Side-chain replacements in an antibody against a nuclear transport factor 2 family protein

The target is a nuclear transport factor 2 family protein from Rhizobium bangladeshense.

Target sequence: MFDAVDRRDAAAFVAYLSDNVSFRFGNMPILVGREAVKEGSDAFYNCIRSLKHEYLQFFDNGDSWIVEQTVHYVDRWGRDHSLPCVNVLRFTEGKISDYRIYMNNSPLFIPPAT

Starting antibody Fv, numbered sequentially along each chain: VH: QVQLQESGPGLVKPSETLSLTCSVSGGSSKNIYITWIRQPPGKGLEWVGYIDYRRRTNYNPSLKSRITISVAPSKNHFSLELTSMTAADTAVYYCARALPFFGGHLAYWGQGTLVTVSS VL: DIVMTQSPVSLPVTPGEPASISCNSSQSLVDSNGINKLDWYLQKPGQSPKLMIYLAYFRNFGVPDRFSGSGSGTDFTLKISRVEAEDVGVYYCMQSLQAPFTFGPGTRVDIK

Structure prediction before any mutation:
């Protein structure tokens, strides 16, 4: 899954999600459903040059996962950001039905100081 | 692919109620924010109001007492009603949809429908 | 209400030359996360408006890279590095920081 996101391939990413997935990305509005997540992901990928997930810790609690990562972004202005991130995932019938990305993504939308 | 189409009468008599429909095709029926914008002939754009997917509305205060924005049970048809029409309400009426995550950023617009208020 | 102003009102251009449009707001458009809630729209003759730039800086899908947005707070600029005939129309800025969302009065770009 994170490899698809690292390629900015929203279609491949949402294939891991259930039809009625609830999706949180930081403080952005909650998205519901694969198509909303795909469209929102595409709009977000349009705002950055690249990203790469670095795995730190994984906690498996059966149908729930907690994945701690650092996400390395290159923003639209070419700046590097290494942002801490915690993913809380819930699975239903082998698909992600609830995906919560806790992080502060706001620096990506703020240009460098003049 | 998201497409929006406005429909309704092109002519409304003074003091009557305008009723317009926005049909939304393509994309998810979930997380749809529909915004209404109007443009008097030869003039600029005026935000009328919106409805979100939870059926919460927000209206331009200049029109608030006269506006109702609603969604049909199917969630693919959105309505604008504007009461007590006057000549000042003559305009092209657009419906528009925002990008997910980025509410208020109107990425998709209908073609618009001209509504003339005339006796 | 946040009042939006634009300058110039009309901008005659020669194809191939740069163009610059200013937008000013009566109060800061920066939200609690530091993000500028300003969009740019183009309305070509006889057409619906099209989103060109969102969050002050980001080109919408299909918008050529000759378009760029800059500024922050209360002062914003849309630049076209080399104007083409298809770029004619009326350009509007719009704030989406707080309702009622408000548009600037528009800047008409024409080939002179």
């Amino acid at each position: 899954m994170f490899d698809a996101v690292d390629r900015r391939d929203a279609a491949a990413f949402v294939a891991y999600l259930s039809d009625n997935v609830s999706f949180r990305f930081g403080n952005m509005p909650i998205l519901v459903g694969r198509e909303a997540v795909k469209e929102g992901s595409d709009a977000f990928y349009n705002c950055i040059r690249s990203l790469k997930h670095e795995y730190l810790q994984f906690f498996d609690n059966g149908d729930s996962w907690i994945v701690e990562q650092t996400v390395h972004y290159v923003d639209r202005w070419g700046r590097d950001h290494s942002l801490p991130c915690v993913n809380v995932l819930r699975f239903t019938e082998g698909k992600i039905s609830d995906y919560r990305i806790y992080m502060n993504n706001s620096p990506l939308f703020i240009p460098p100081a003049t | 692919q998201v497409q929006l189409q406005e429909s309704g009468p092109g002519l409304v008599k003074p003091s009557e109620t305008l009723s317009l429909t926005c049909s939304v095709s393509g994309g998810s029926s979930k997380n749809i924010y529909i915004t209404w914008i109007r443009q008097p002939p030869g003039k600029g754009l005026e935000w009328v109001g919106y409805i979100d997917y939870r059926r919460r509305t927000n209206y331009n205060p200049s029109l608030k007492s006269r506006i109702t924005i609603s969604v049909a049970p199917s969630k693919n048809h959105f309505s604008l009603e504007l009461t007590s029409m006057t000549a000042a309400d003559t305009a092209v009426y657009y419906c528009a949809r925002a990008l997910p995550f980025f509410g208020g950023h109107l990425a998709y617009w209908g073609q618009g429908t001209l509504v003339t208020v005339s006796s | 209400d946040i009042v939006m102003t634009q300058s110039p009102v009309s901008l005659p251009v020669t194809p191939g030359e740069p163009a610059s449009i200013s937008c000013n707001s009566s109060q800061s458009l920066v939200d609690s996360n530091g993000i500028n809630k300003l969009d740019w729209y183009l309305q070509k003759p006889g057409q619906s408006p099209k989103l060109m730039i969102y969050l002050a800086y980001f080109r919408n899908f299909g918008v050529p890279d000759r378009f760029s947005g800059s500024g922050s707070g209360t002062d914003f600029t849309l630049k076209i590095s080399r104007v083409e005939a298809e770029d004619v129309g009326v350009y509007y800025c719009m704030q989406s920081l707080q309702a009622p969302f408000t548009f600037g009065p528009g800047t008409r770009v024409d080939i002179k």

All structures and binding effects described here are computed by a model rather than measured.

The first step makes the light-chain replacements G34Y/F58E, and predicted affinity is far lower than for the starting design, which serves as the reference until a step improves on it. Light-chain F58, in CDR-L2, lies against target C47, R76, W77 and F109. Glutamate forms a salt bridge with R76 but loses both aromatic partners, and heavy-chain F102 and light-chain L55 also part from target F109. The new tyrosine in CDR-L1 reaches target S106 and I110, but the gains apparently cannot offset the lost hydrophobic packing.

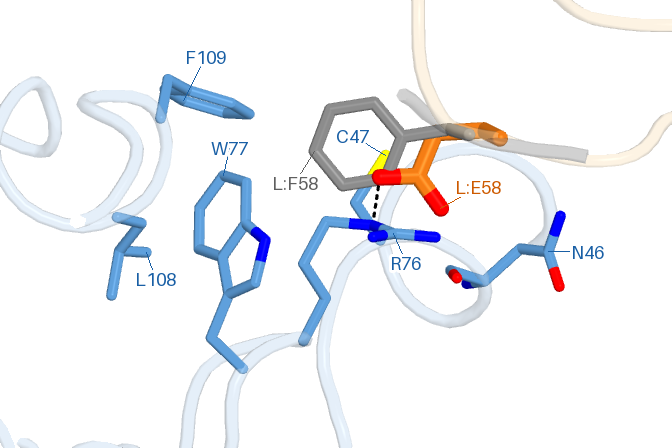
Light-chain F58E, with the old side chain in gray, the new one in orange and target residues, including C47, R76, W77 and F109, in blue. Throughout, dashed lines are the polar contacts of just the one model drawn; the description keeps to bonds found in a majority of the models.

With light-chain G34A/F58L, predicted affinity decreases sharply. Alanine, like glycine, only grazes target I110. Leucine keeps target C47 and F109 but loses R76 and W77, while light-chain Y54 loses its hydrogen bonds to the target. This suggests that position 58 needs the broad face of a ring as well as hydrophobicity.

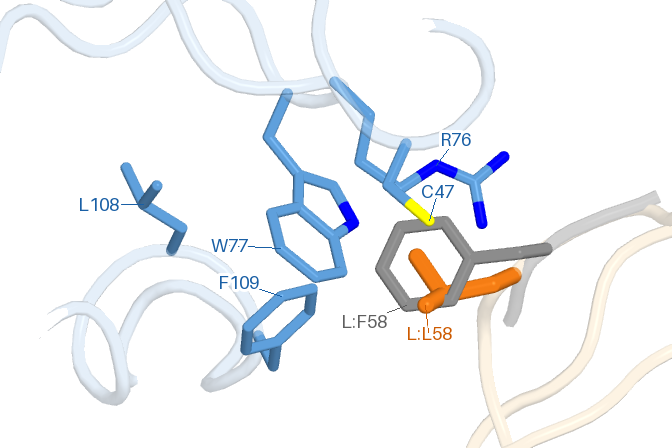
Light-chain F58L beside target C47, R76, W77 and F109.

Light-chain G34P/Y54E is predicted to be damaging. The framework residue Y54 hydrogen-bonds to target N46 and the backbone of A43, and rests on C47. Glutamate loses those bonds and scarcely reaches C47, which probably outweighs the packing that proline gains on target I110.

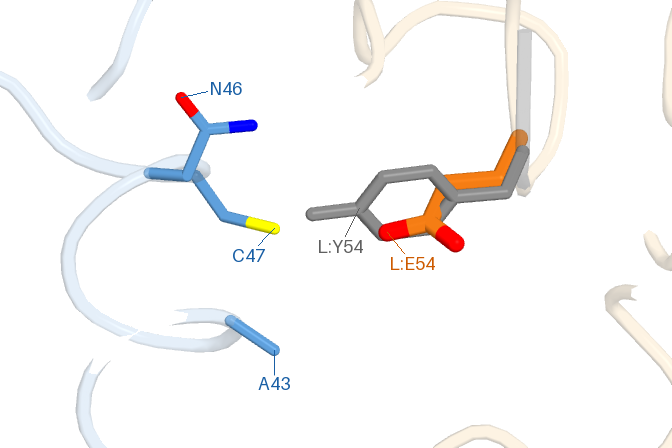
Light-chain Y54E with target A43, N46 and C47.

Heavy-chain R55E, in CDR-H2, leaves predicted binding essentially unchanged. Neither side chain makes a lasting contact with the target, which is likely why even a charge reversal matters little. The reference keeps its arginine.

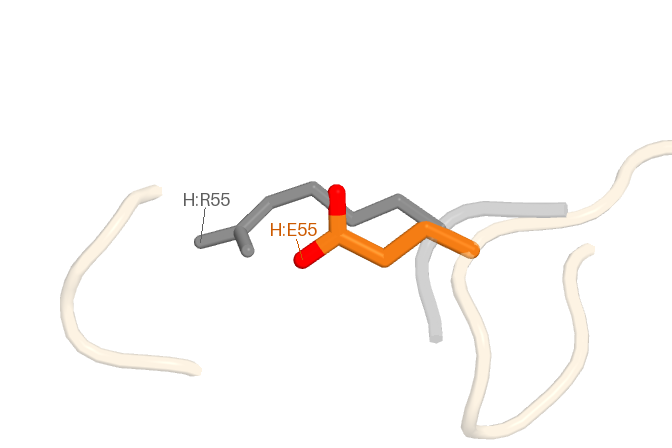
Heavy-chain R55E, with no target residue near enough to draw.

Heavy-chain Y53W, in the same loop, is predicted to be tolerated, without a gain. Tyrosine only brushes target I30 and tryptophan finds no steady partner, so the larger ring adds no packing. It is not adopted.

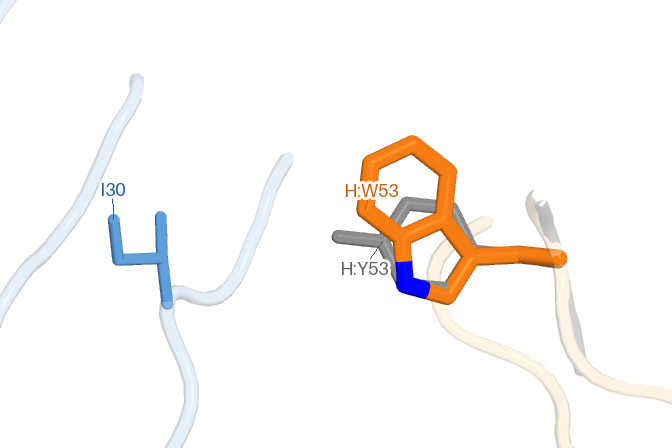
Heavy-chain Y53W near target I30.

Predicted affinity stays about level with light-chain R59P, in CDR-L2. Proline removes a positive charge from near target R76 and leans against that residue instead. Both versions hydrogen-bond to target N46 through the backbone, which may matter more here than the side chain. The reference stands.

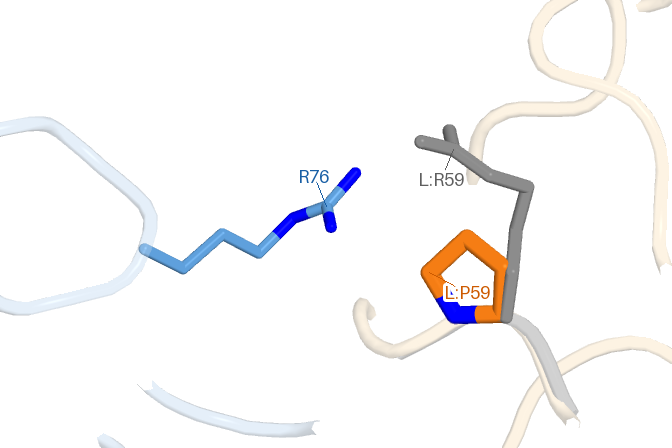
Light-chain R59P next to target R76.

The next step, heavy-chain F102V/Y108N in CDR-H3, reduces predicted binding. F102 fills a hydrophobic patch formed by target M28, A43, F44 and F109, while Y108 touches and hydrogen-bonds to target E39. Neither smaller side chain holds a steady contact. Lost reach is a plausible cause, though the cost cannot be divided between the two.

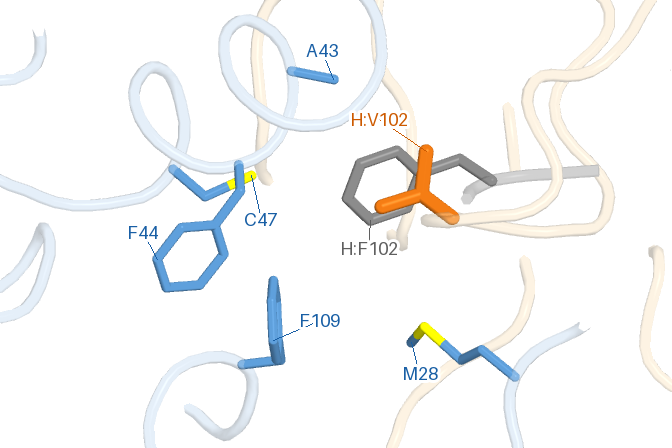
Heavy-chain F102V with target M28, A43, F44 and F109.

Heavy-chain S28A/N31S, in CDR-H1, is predicted to be advantageous. Alanine keeps the contact with target E35, adds A36 and makes a backbone hydrogen bond to E39. The new serine retains asparagine's packing on target L31 and its bond to the V32 backbone, but gives up the I30 bond and the V32 packing. Heavy-chain P100 shifts from target G40 to A36, and heavy-chain Y108 loses its bond to E39. Smaller side chains may let the loop settle against the target helix, although neither replacement is tested alone. This design becomes the reference.

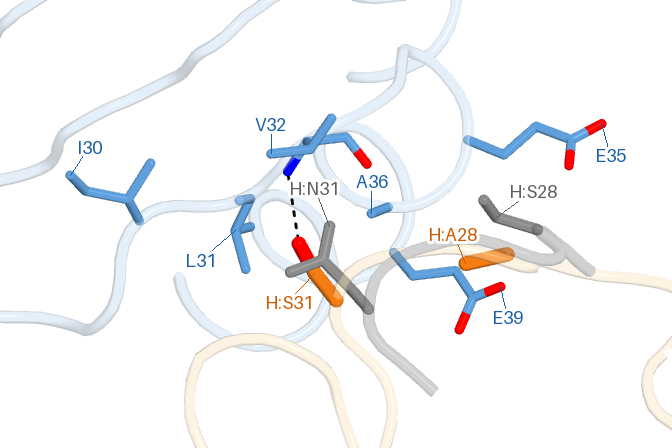
Heavy-chain S28A/N31S with target I30, L31, V32, E35, A36 and E39.

Against this new reference, predicted affinity is lower with heavy-chain S31K. Lysine touches target V32 but loses the bond to its backbone and the contact with L31, while contacts elsewhere shift both ways. Serine and asparagine both make that bond, so a short polar side chain seems to suit this target loop.

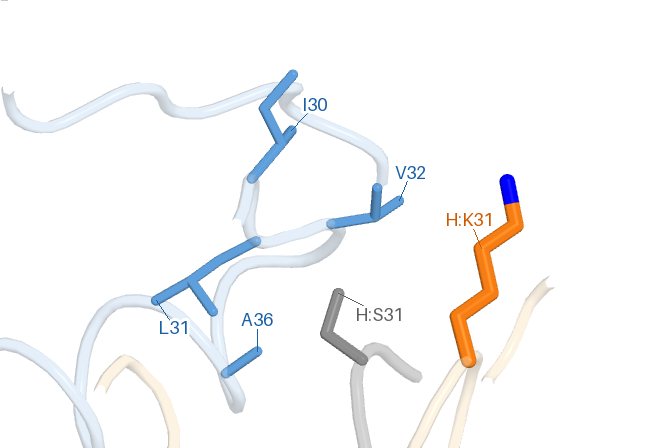
Heavy-chain S31K alongside target I30, L31, V32 and A36.

Predicted binding is reduced by heavy-chain K30H/P100F. In CDR-H1, histidine loses lysine's hydrogen bond to target N20 and most of its contact with V32. In CDR-H3, phenylalanine meets the same target residues as proline: L31, A36 and E39. The lost bond, the extra bulk or both could be responsible.

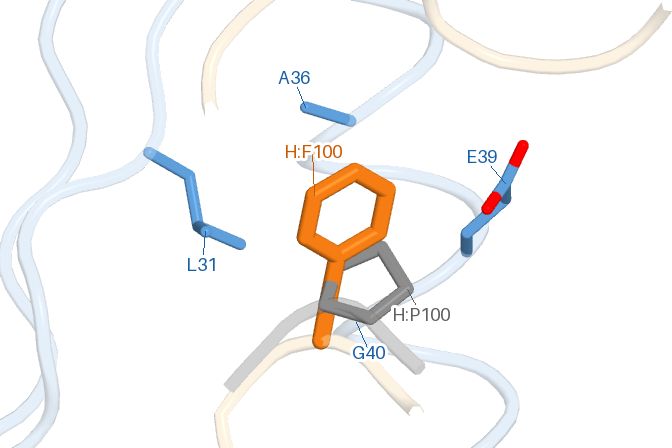
Heavy-chain P100F with target L31, A36, E39 and G40.

Light-chain N33Y/Y54F is predicted to be tolerated, but brings no gain and is not kept. The new CDR-L1 tyrosine rests on target N27, which asparagine only skimmed. Phenylalanine at 54 loses the hydrogen bonds to target A43 and N46 but, unlike the earlier glutamate, stays against C47. The ring may therefore matter more than the hydroxyl, unless N33Y is masking a loss.

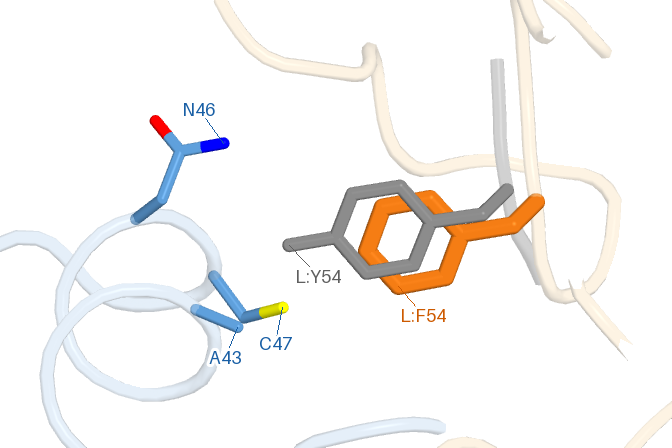
Light-chain Y54F beside target A43, N46 and C47.

With heavy-chain P100A, predicted affinity increases. Alanine itself hardly meets the target, but its neighbor, heavy-chain L99, takes over proline's contacts with target L31, A36 and E39. Removing the rigid proline ring plausibly lets CDR-H3 rearrange and lay leucine on this surface. The gain comes even though heavy-chain A28 loses its bond to target E39 and heavy-chain F101 loses target F23. P100A joins S28A/N31S in the reference.

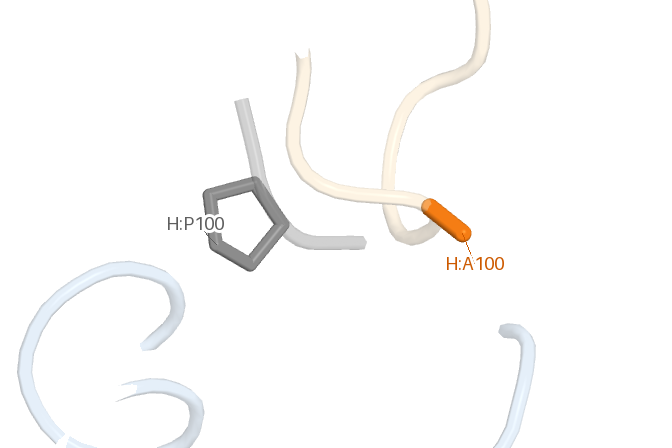
Heavy-chain P100A, with the old binder overlaid on the new pose and no target residue near enough to draw.

Predicted binding is about unchanged by heavy-chain F101Y, in CDR-H3. Tyrosine loses target F25 but still sits against M28, L31 and G40. Either ring appears to serve on this nonpolar surface, and the reference keeps phenylalanine.

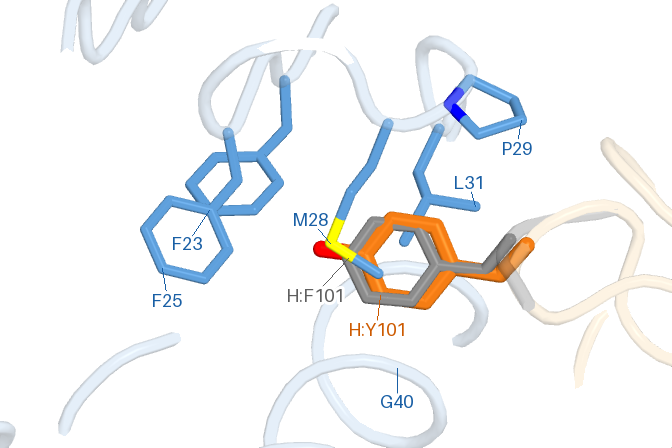
Heavy-chain F101Y among target F25, M28, L31 and G40.

Heavy-chain A28M/L99I is predicted to be damaging. Methionine loses alanine's contacts with target E35 and A36, and isoleucine keeps target E39 but not L31 or A36. A long side chain at 28 and branching near the backbone at 99 could each spoil the fit against the helix.

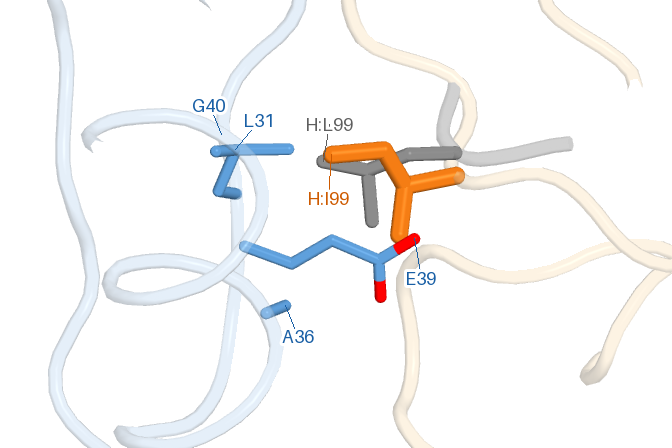
Heavy-chain L99I with target L31, A36, E39 and G40.

After light-chain Y57D/F58S, predicted affinity is much lower. Together these CDR-L2 rings cover target C47, R76, W77, F109 and P111. Their replacements engage only R76, aspartate by a salt bridge and serine by a hydrogen bond, and heavy-chain L99 also loses its contacts. As in the first step, polar bonds to this arginine seem a poor substitute for covering the nonpolar surface around it.

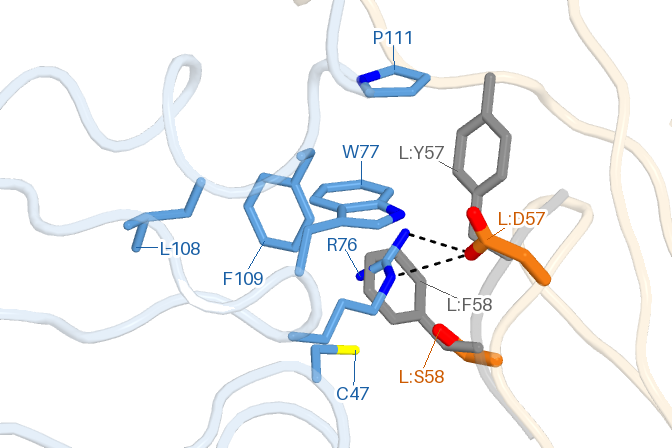
Light-chain Y57D/F58S with target C47, R76, W77, F109 and P111.

Predicted affinity decreases with heavy-chain L99M/Y108W. Methionine leaves target L31, A36 and E39 and only grazes A43, while tryptophan is as marginal at target E39 as the tyrosine it replaces. Heavy-chain A28, A100 and F101 pick up contacts, but the loss of leucine's packing probably outweighs them.

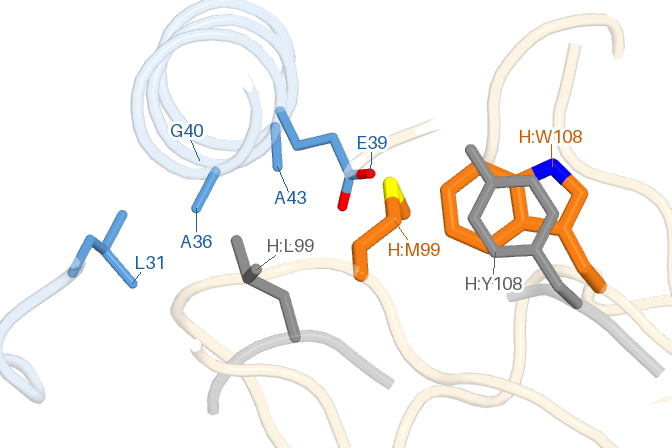
Heavy-chain L99M/Y108W near target L31, A36, E39 and A43.

The best design carries heavy-chain S28A/N31S/P100A and the original light chain. Its predicted affinity is far higher than that of the start, and its interface is modelled with confidence.

Final sequence: VH: QVQLQESGPGLVKPSETLSLTCSVSGGASKSIYITWIRQPPGKGLEWVGYIDYRRRTNYNPSLKSRITISVAPSKNHFSLELTSMTAADTAVYYCARALAFFGGHLAYWGQGTLVTVSS VL: DIVMTQSPVSLPVTPGEPASISCNSSQSLVDSNGINKLDWYLQKPGQSPKLMIYLAYFRNFGVPDRFSGSGSGTDFTLKISRVEAEDVGVYYCMQSLQAPFTFGPGTRVDIK

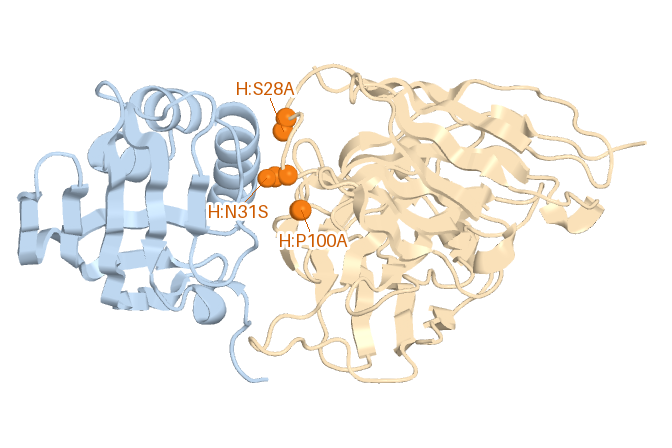
The whole final complex, with the target in pale blue, the binder in pale orange and side chains that differ from the start as orange spheres.

Against this target, the predictions favor aromatic rings on its hydrophobic patches: heavy-chain F101 and F102 over target M28, L31, F44 and F109, and light-chain Y54, Y57 and F58 over target C47, W77, F109 and P111. All the largest predicted losses involve light-chain F58, though always with a second replacement. Light-chain I35, L55 and F61 add packing, and heavy-chain R97 forms a salt bridge with target E39, but these positions remain untested.

Along target L31 to E39, the predictions favor a compact heavy-chain surface: alanine at 28 paired with a short hydrogen-bonding residue at 31, and alanine at 100 beside a leucine at 99 that does the packing. Heavy-chain K30 supplies a bond to target N20. The changes to avoid appear to be adding bulk at heavy-chain 28, 31 or 100, reshaping that leucine, shrinking the interface rings, and trading them for polar bonds to target R76.